# Side-chain edits in a minibinder against a DUF3775 domain

The surface covered by the binder lay across several helices and loops of a DUF3775 domain-containing protein from Verrucomicrobiae. It comprised a loop bearing a phenylalanine, an adjoining region where acidic side chains surrounded a tyrosine and a proline-rich stretch, and a separate patch built around a pair of arginines. The binder, a helical miniprotein of 93 residues, met the first two regions mainly through its first helix and reached the arginines with a loop near its C-terminus.

Target sequence: MDLPFKILNLEQIAEIGLLTDATRAHYARHSESGFHSADNQNDPGPPEAERKRNEAINDLSLEARQELIALYFFGRRIDRNPRYWNSDLRTALTQLNNPNVLDTDNLHDYLKLALKAFGITY

Starting binder sequence: SEAQELAKKAKKYYRKVKYSGGKDKQSLAKFVLYADMALKELPEEEAAAVRKELSGIDLKQLKKYAKAVAKKEKEEAEKQGLEDPELDEMLKN

The two are predicted to dock like this:
Amino acid sequence: MDLPFKILNLEQIAEIGLLTDATRAHYARHSESGFHSADNQNDPGPPEAERKRNEAINDLSLEARQELIALYFFGRRIDRNPRYWNSDLRTALTQLNNPNVLDTDNLHDYLKLALKAFGITY
Amino acid sequence: SEAQELAKKAKKYYRKVKYSGGKDKQSLAKFVLYADMALKELPEEEAAAVRKELSGIDLKQLKKYAKAVAKKEKEEAEKQGLEDPELDEMLKN
Repeated sequence: MDLPFKILNLEQIAEIGLLTDATRAHYARHSESGFHSADNQNDPGPPEAERKRNEAINDLSLEARQELIALYFFGRRIDRNPRYWNSDLRTALTQLNNPNVLDTDNLHDYLKLALKAFGITY
Repeated sequence: SEAQELAKKAKKYYRKVKYSGGKDKQSLAKFVLYADMALKELPEEEAAAVRKELSGIDLKQLKKYAKAVAKKEKEEAEKQGLEDPELDEMLKN
């Protein structure tokens, strides 16, 4: 089966997806604190999973990051037809400098939807 | 509850803004919109507590900015044929 991406690999996709799920779980568990608990000097900062997620994305080559963003956009399509893949790569190229482009709790779900459309399940 | 989930999201993005030293403008927009939605859905006692907690923040002024950011992102997603349920949630009346 031919993968649509050349540089990004499935281990990187799975790691980033699972770290996104862990980040979501952390914030769900820590809902009891008030807004100003983050202003407290005892605030430990962002959760480890979120830091690791961001590091894993930042460690990607520019080409792999472009492919990851393209997978995300493709997974968000109403019609996930592979004919749109090159268009999503072009759009992703414009987003390489956007630190928030992948900032969604549902990133893992969209990556799975994209991979499923290419016949890949993990 | 739905109101509690909105408040949780507002708290998440408040922290992200703090962790960025105020530089994460997209998280600021999300904080403002989720806080506004939570204030509308929470029981009055809880809403009053949140308003007091956030009294140093001009949510009315920031809401105009935050809505403009979210609407621009939704328009771009529609041009590409992309779904964005989070944007749809944030732009609810």

Each mutant was made from the running best, initially the starting design, and compared with it. All structures and binding effects described here came from computation, and none was measured.

## K12N and Y19K

In the binder's first helix, K12 lay against target Y27 and formed a salt bridge with D105, while Y19 rested on target G45 and P46 and hydrogen-bonded to D43 and the G45 backbone. With K12N and Y19K together, predicted affinity fell sharply.

The mutant could not be placed reliably on the target. Losing a charge pair and an aromatic ring at once was a plausible cause, although their shares could not be separated.

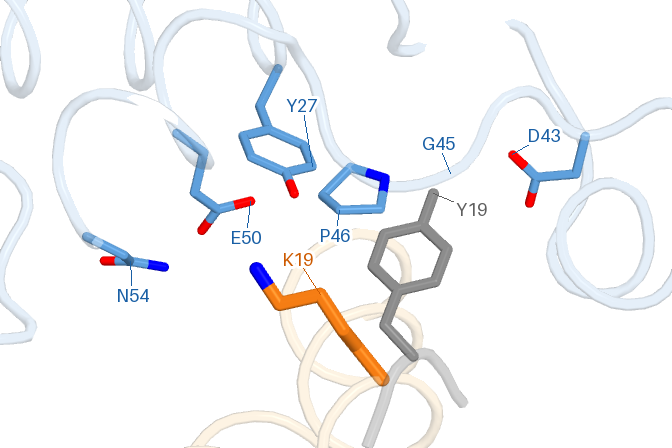
Y19K laid onto the earlier design's pose, with the old side chain in gray, the new one in orange and target residues including Y27, D43, G45 and P46 in blue. Here and below, any dashes link polar atoms that lie close in one sampled model; the text follows the consensus of the predictions, so the two can differ.

## A10H

A10H enlarged a small residue of helix 1 that touched target F35. The predicted effect was strongly negative, and no dependable bound structure emerged. The alanine methyl probably fitted a space beside the phenylalanine that was too tight for a polar imidazole ring.

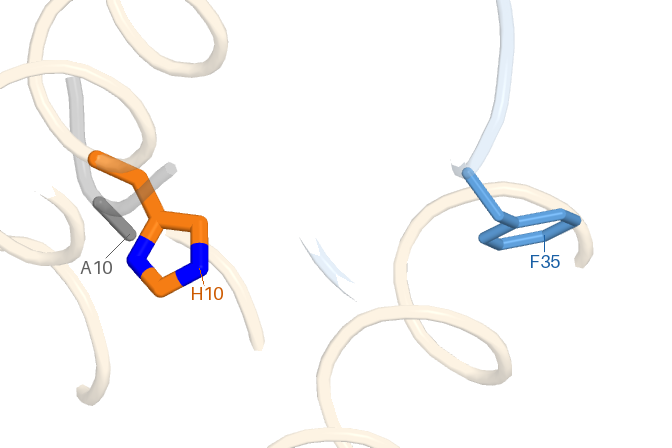
A10H beside target F35.

## Y14H

One turn further along, binder Y14 contacted target F35 and A38 and made a hydrogen bond to D39. Predicted affinity fell steeply with Y14H, leaving the binding geometry uncertain. Histidine is aromatic, but shorter and more polar than tyrosine, so it may have covered F35 poorly and fallen short of D39.

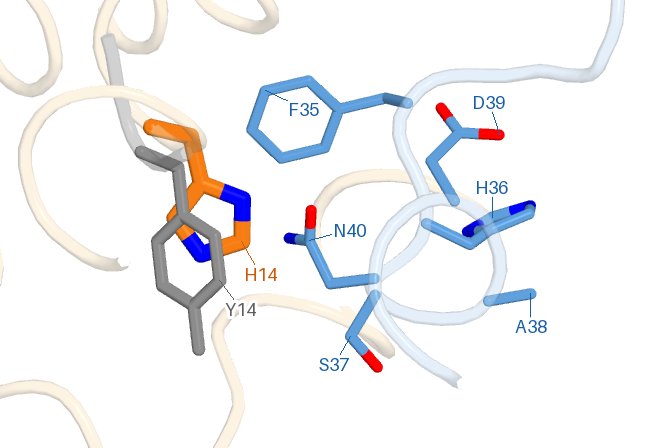
Y14H with the target segment from F35 to N40.

## Y19K and E53Q

This mutant combined Y19K, at the tyrosine facing target D43, G45 and P46, with E53Q in helix 3. Binder E53 had lain along target G34, F35 and H36, hydrogen-bonding to the F35 backbone and, through its own backbone, to H36. The predicted effect was negative.

No trustworthy pose was available to explain it. Lysine might seem suited to the nearby aspartate, but it lacks tyrosine's flat packing surface, and neutral glutamine may accept a backbone hydrogen bond less well than glutamate. Either edit could have been responsible.

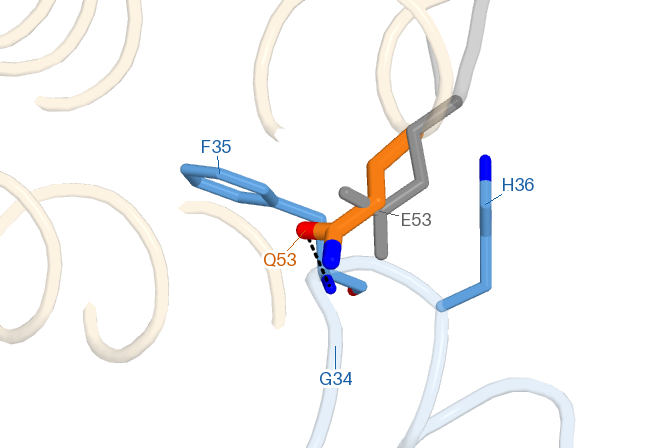
E53Q next to target G34, F35 and H36.

## L82W

In the loop after helix 4, binder L82 sat against target F73, R76 and R77. Predicted affinity rose with L82W, and the mutant became the running best.

The tryptophan kept those partners, reached target T91 and formed a hydrogen bond to the F73 backbone. Elsewhere, binder K11 gained contact with target G34, and binder E83 lost a hydrogen bond to R76. The indole probably suited this patch because it offers both a broad face for arginine side chains to lie on and an NH donor that leucine lacks.

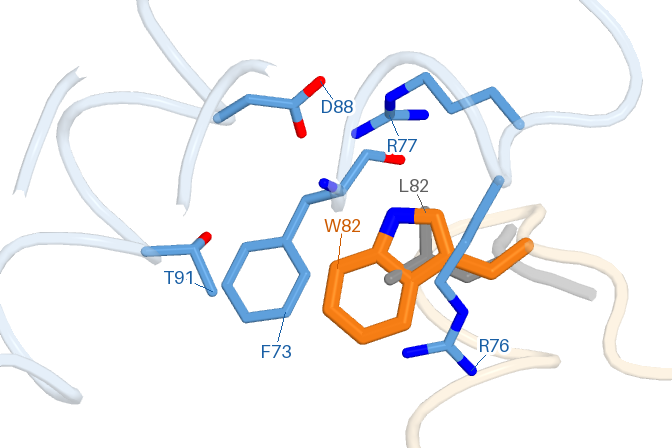
L82W among target F73, R76, R77, D88 and T91.

## Y19Q and W82L

Y19Q removed the binder ring that lay on target D43, G45 and P46, while W82L reversed the edit at the arginine patch. Predicted affinity fell, and the mutant's position on the target was unresolved. Giving up the tryptophan could have accounted for a decline by itself, so the result said little about glutamine at position 19.

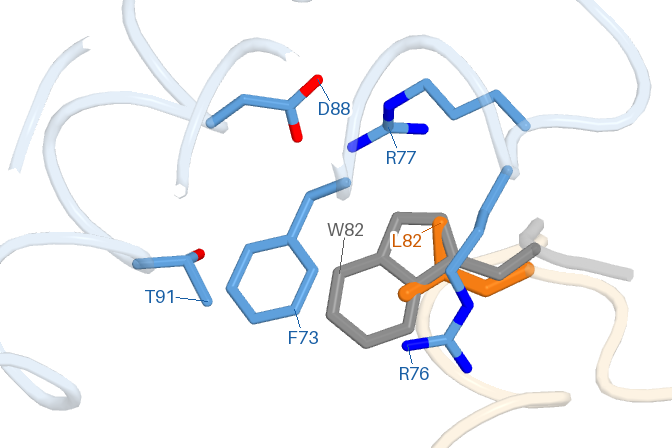
W82L with target F73, R76, R77, D88 and T91.

## Y14R and K16R

Arginine replaced two residues of helix 1: Y14, which leaned on target F35, and K16, which formed salt bridges with target E50 and D103. The pair had a large negative predicted effect and gave no reliable complex.

As with histidine earlier, losing the tyrosine's fit against F35 offered an explanation. K16R preserved the charge, but its bulkier tip might also have fitted poorly between the carboxylates.

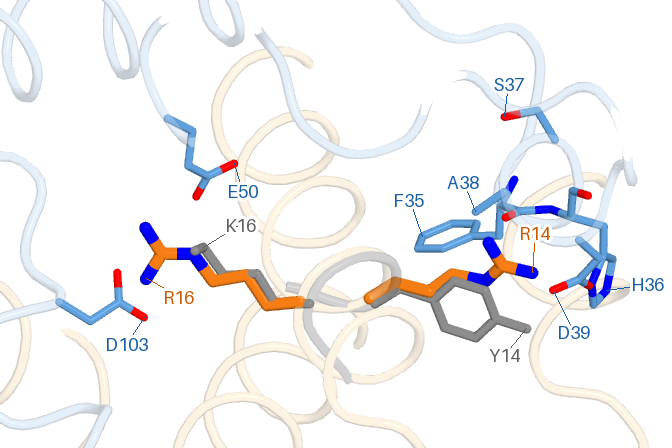
Y14R and K16R laid onto the earlier design's pose, with target F35 to D39, E50 and D103.

## L42F

L42F altered a binder loop residue that had no persistent contact with the target. Predicted affinity fell. The mutant could not be positioned with confidence, and the contacts did not explain the loss.

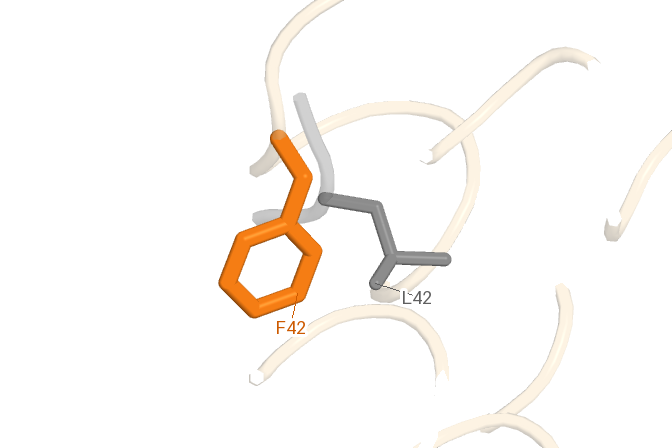
L42F laid onto the earlier design's pose, with no target residue near enough to be drawn.

## E5D and D24G

Binder E5, in helix 1, had no regular partner on the target, whereas the loop residue D24 hydrogen-bonded to target N100 and lay near the like charge of D103. E5D and D24G left predicted affinity essentially unchanged, and neither was carried forward.

D5 stayed out of the interface, G24 only grazed N100, and binder K16 gained packing against D103. Relief of charge repulsion may have offset the lost hydrogen bond.

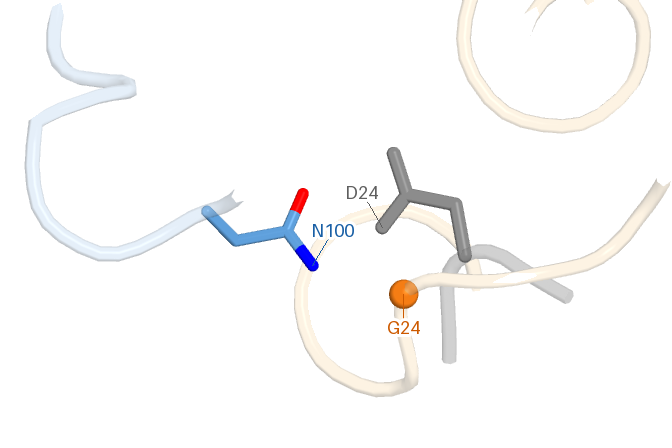
D24G near target N100.

## V50L and E53Q

Both edits lay in helix 3, where V50 brushed target F35 and E53 engaged the loop from G34 to H36. Their joint predicted effect was negative.

L50 made fuller contact with F35, but Q53 lost the hydrogen bond to the F35 backbone and the packing on G34 and H36. Binder K11 and Q26 also lost contact with target G34 and N100, respectively. Both mutants containing E53Q had thus declined, suggesting a preference for glutamate, although neither isolated that edit.

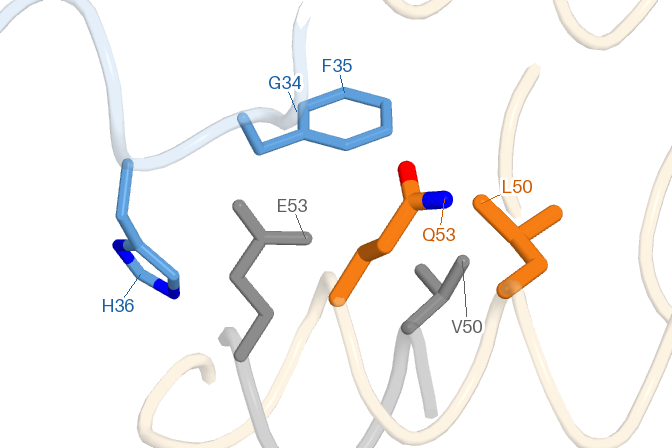
V50L and E53Q beside target G34, F35 and H36.

## K30A and E86M

K30A removed a helix 2 lysine at the fringe of target D103, and E86M replaced a helix 5 glutamate with no lasting target contact. Predicted affinity fell markedly, and no credible pose was obtained. Such sparse contacts did not account for the result; longer-range attraction to the acidic surface or the binder's own fold may have been affected.

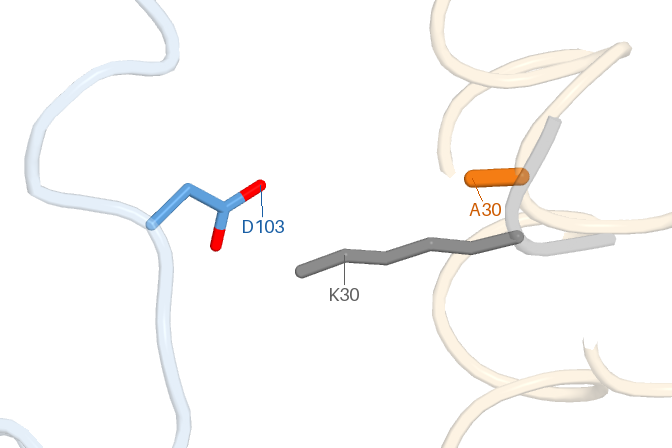
K30A near target D103.

## K16Q

K16Q changed only the binder lysine that bridged target E50 and D103. The predicted effect was strongly negative. Although the mutant's contacts could not be established, glutamine is neutral and cannot form salt bridges, so the likeliest cause was the loss of a positive charge between these acidic residues.

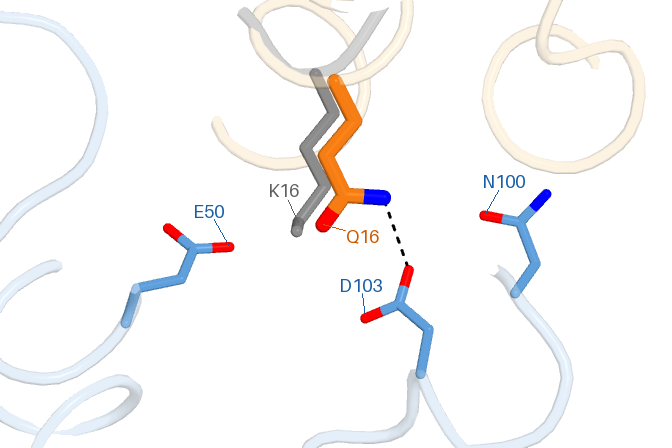
K16Q with target E50, N100 and D103.

## K16I and K18M

The same bridging lysine was replaced along with binder K18, which touched target A38 and D39, hydrogen-bonded to the A38 backbone and paired with D43. A large fall in predicted affinity followed, with no well-defined bound arrangement.

Hydrophobic side chains presumably left the target's carboxylates without partners. Since K16Q alone had been very costly, no separate penalty could be assigned to K18M.

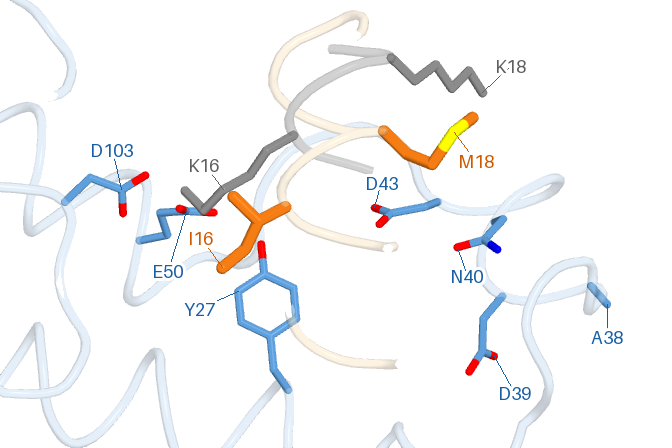
K16I and K18M with target residues including A38, D39, D43, E50 and D103.

## R15L and S27M

Binder R15, in helix 1, hydrogen-bonded to target S37, touched A38 and formed a salt bridge with D43. Binder S27, in helix 2, scarcely reached target D103. With R15L and S27M, predicted affinity rose substantially, and both edits joined L82W in the running best.

L15 took different partners, settling against target Y27 and H30, while M27 remained marginal to the interface. Nearby, binder K8 shifted from target S31 to E32, K11 gained a hydrogen bond to the G34 backbone, and K16 gained contact with Y27. Binder Q26 lost its contact with N100, and E53 its bond to the F35 backbone.

Covering two target rings with leucine may have been worth more than the polar contacts of a flexible arginine, which is costly to strip of water. The contacts pointed toward R15L, but without either single mutant the gain belonged to the pair.

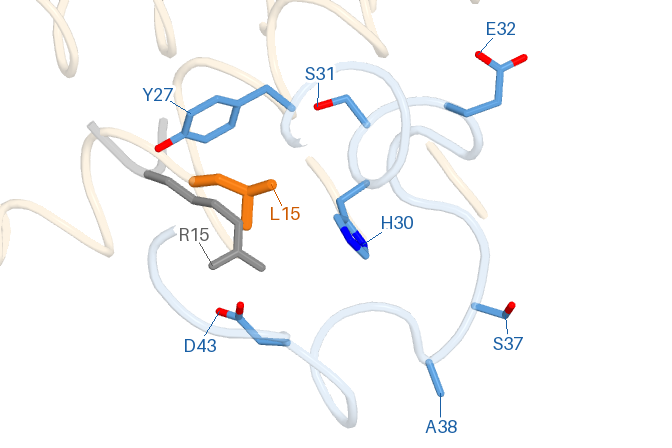
R15L among target residues including Y27, H30, S37, A38 and D43.

## L42F in the R15L and S27M background

L42F was made again on the new running best, in which binder L42 still lacked a stable target contact. Once more the predicted effect was negative.

This time F42 was modelled against target F35, while binder E53 lost its packing on that residue. The added ring may have displaced an existing interaction, illustrating that a new contact need not be a net gain.

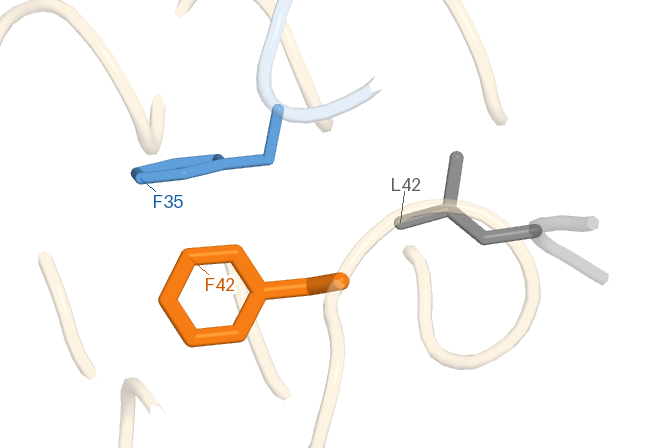
L42F beside target F35, with the old binder laid onto the new pose.

## K11T

Binder K11 extended from helix 1 along target S31, G34 and F35 and hydrogen-bonded to the G34 backbone. Predicted affinity fell with K11T.

Threonine still touched S31 and F35 but no longer engaged G34. It was probably too short to reach that backbone, and its branched shape is also less favorable in a helix.

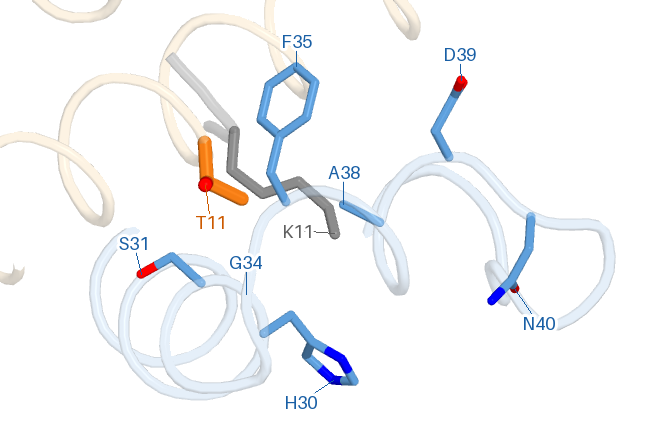
K11T with target residues including S31, G34 and F35.

## F31P

F31P replaced a helix 2 residue that made only glancing contact with target F35. The fall in predicted affinity was large.

P31 had no consistent target contact, but so small a loss at the interface hardly explained the outcome. Proline lacks the backbone NH needed for helical hydrogen bonding, so distortion of the binder was the more likely cause.

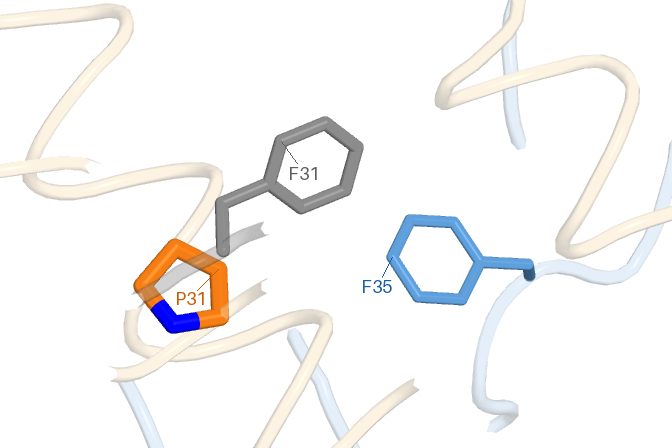
F31P near target F35.

## K12E and Y19K

K12E reversed the charge of the binder lysine that lay on target Y27 and paired with D105. Y19K replaced a tyrosine that now contacted target Y27, D43 and G45 to P47, with hydrogen bonds to D43 and the G45 backbone. Together they had a strongly negative predicted effect.

E12 touched Y27 and A28 and bonded through its backbone to S31, but placed a negative charge beside D105. K19 retained Y27 and G45 while losing D43 and both prolines. The salt bridges from binder K16 to D103 and from K18 to D43 also disappeared. Repulsion and reduced packing probably both contributed. Y19K had been less damaging alongside E53Q than alongside either K12 edit, which hinted that the charge at position 12 mattered.

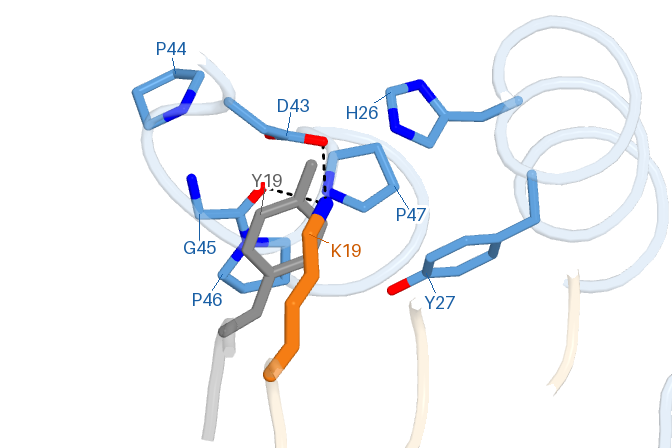
Y19K with target H26, Y27 and the stretch from D43 to P47.

## The design carrying R15L, S27M and L82W

The best design overall combined R15L, S27M and L82W, and its predicted affinity was far above that of the start. Its interface was modelled with confidence.

Final binder sequence: SEAQELAKKAKKYYLKVKYSGGKDKQMLAKFVLYADMALKELPEEEAAAVRKELSGIDLKQLKKYAKAVAKKEKEEAEKQGWEDPELDEMLKN

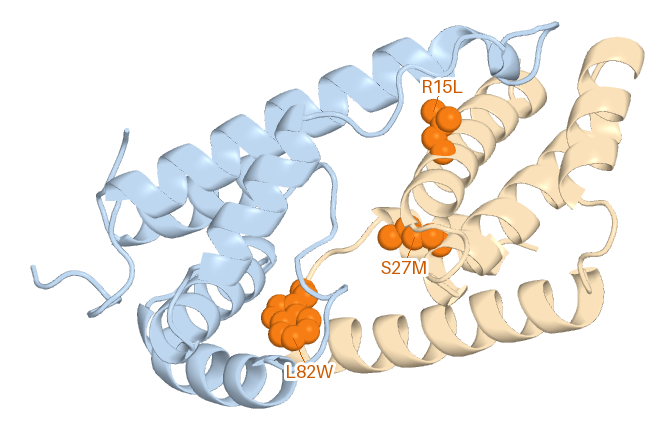
The final complex, with the target in pale blue, the binder in pale orange and the side chains changed by R15L, S27M and L82W as orange spheres.

## What the predictions favored

Helix 1 carried much of the interface, and the predictions favored a mixture of positive charge and nonpolar surface along it. Lysine at binder position 16, between target E50 and D103, was the best-supported charge. Lysines at 12 and 18, facing D105 and D43, were supported only by paired edits, as was tyrosine at 19 against the proline-rich stretch. Leucine at 15, introduced with methionine at 27, suited target Y27 and H30.

Around target F35, the preferred binder had a small alanine at 10, a long lysine at 11, tyrosine at 14 and, less certainly, glutamate at 53. At the arginine patch, tryptophan was preferred to leucine at 82, where it added packing and a hydrogen bond within a loop held to the target by backbone bonds and a salt bridge from binder D84 to R76.

The predictions argued against neutral or acidic replacements for the lysines facing the target's carboxylates, exchanging the interface tyrosines for more polar residues, crowding F35 with extra rings from positions 10 or 42, and placing proline at position 31 in helix 2.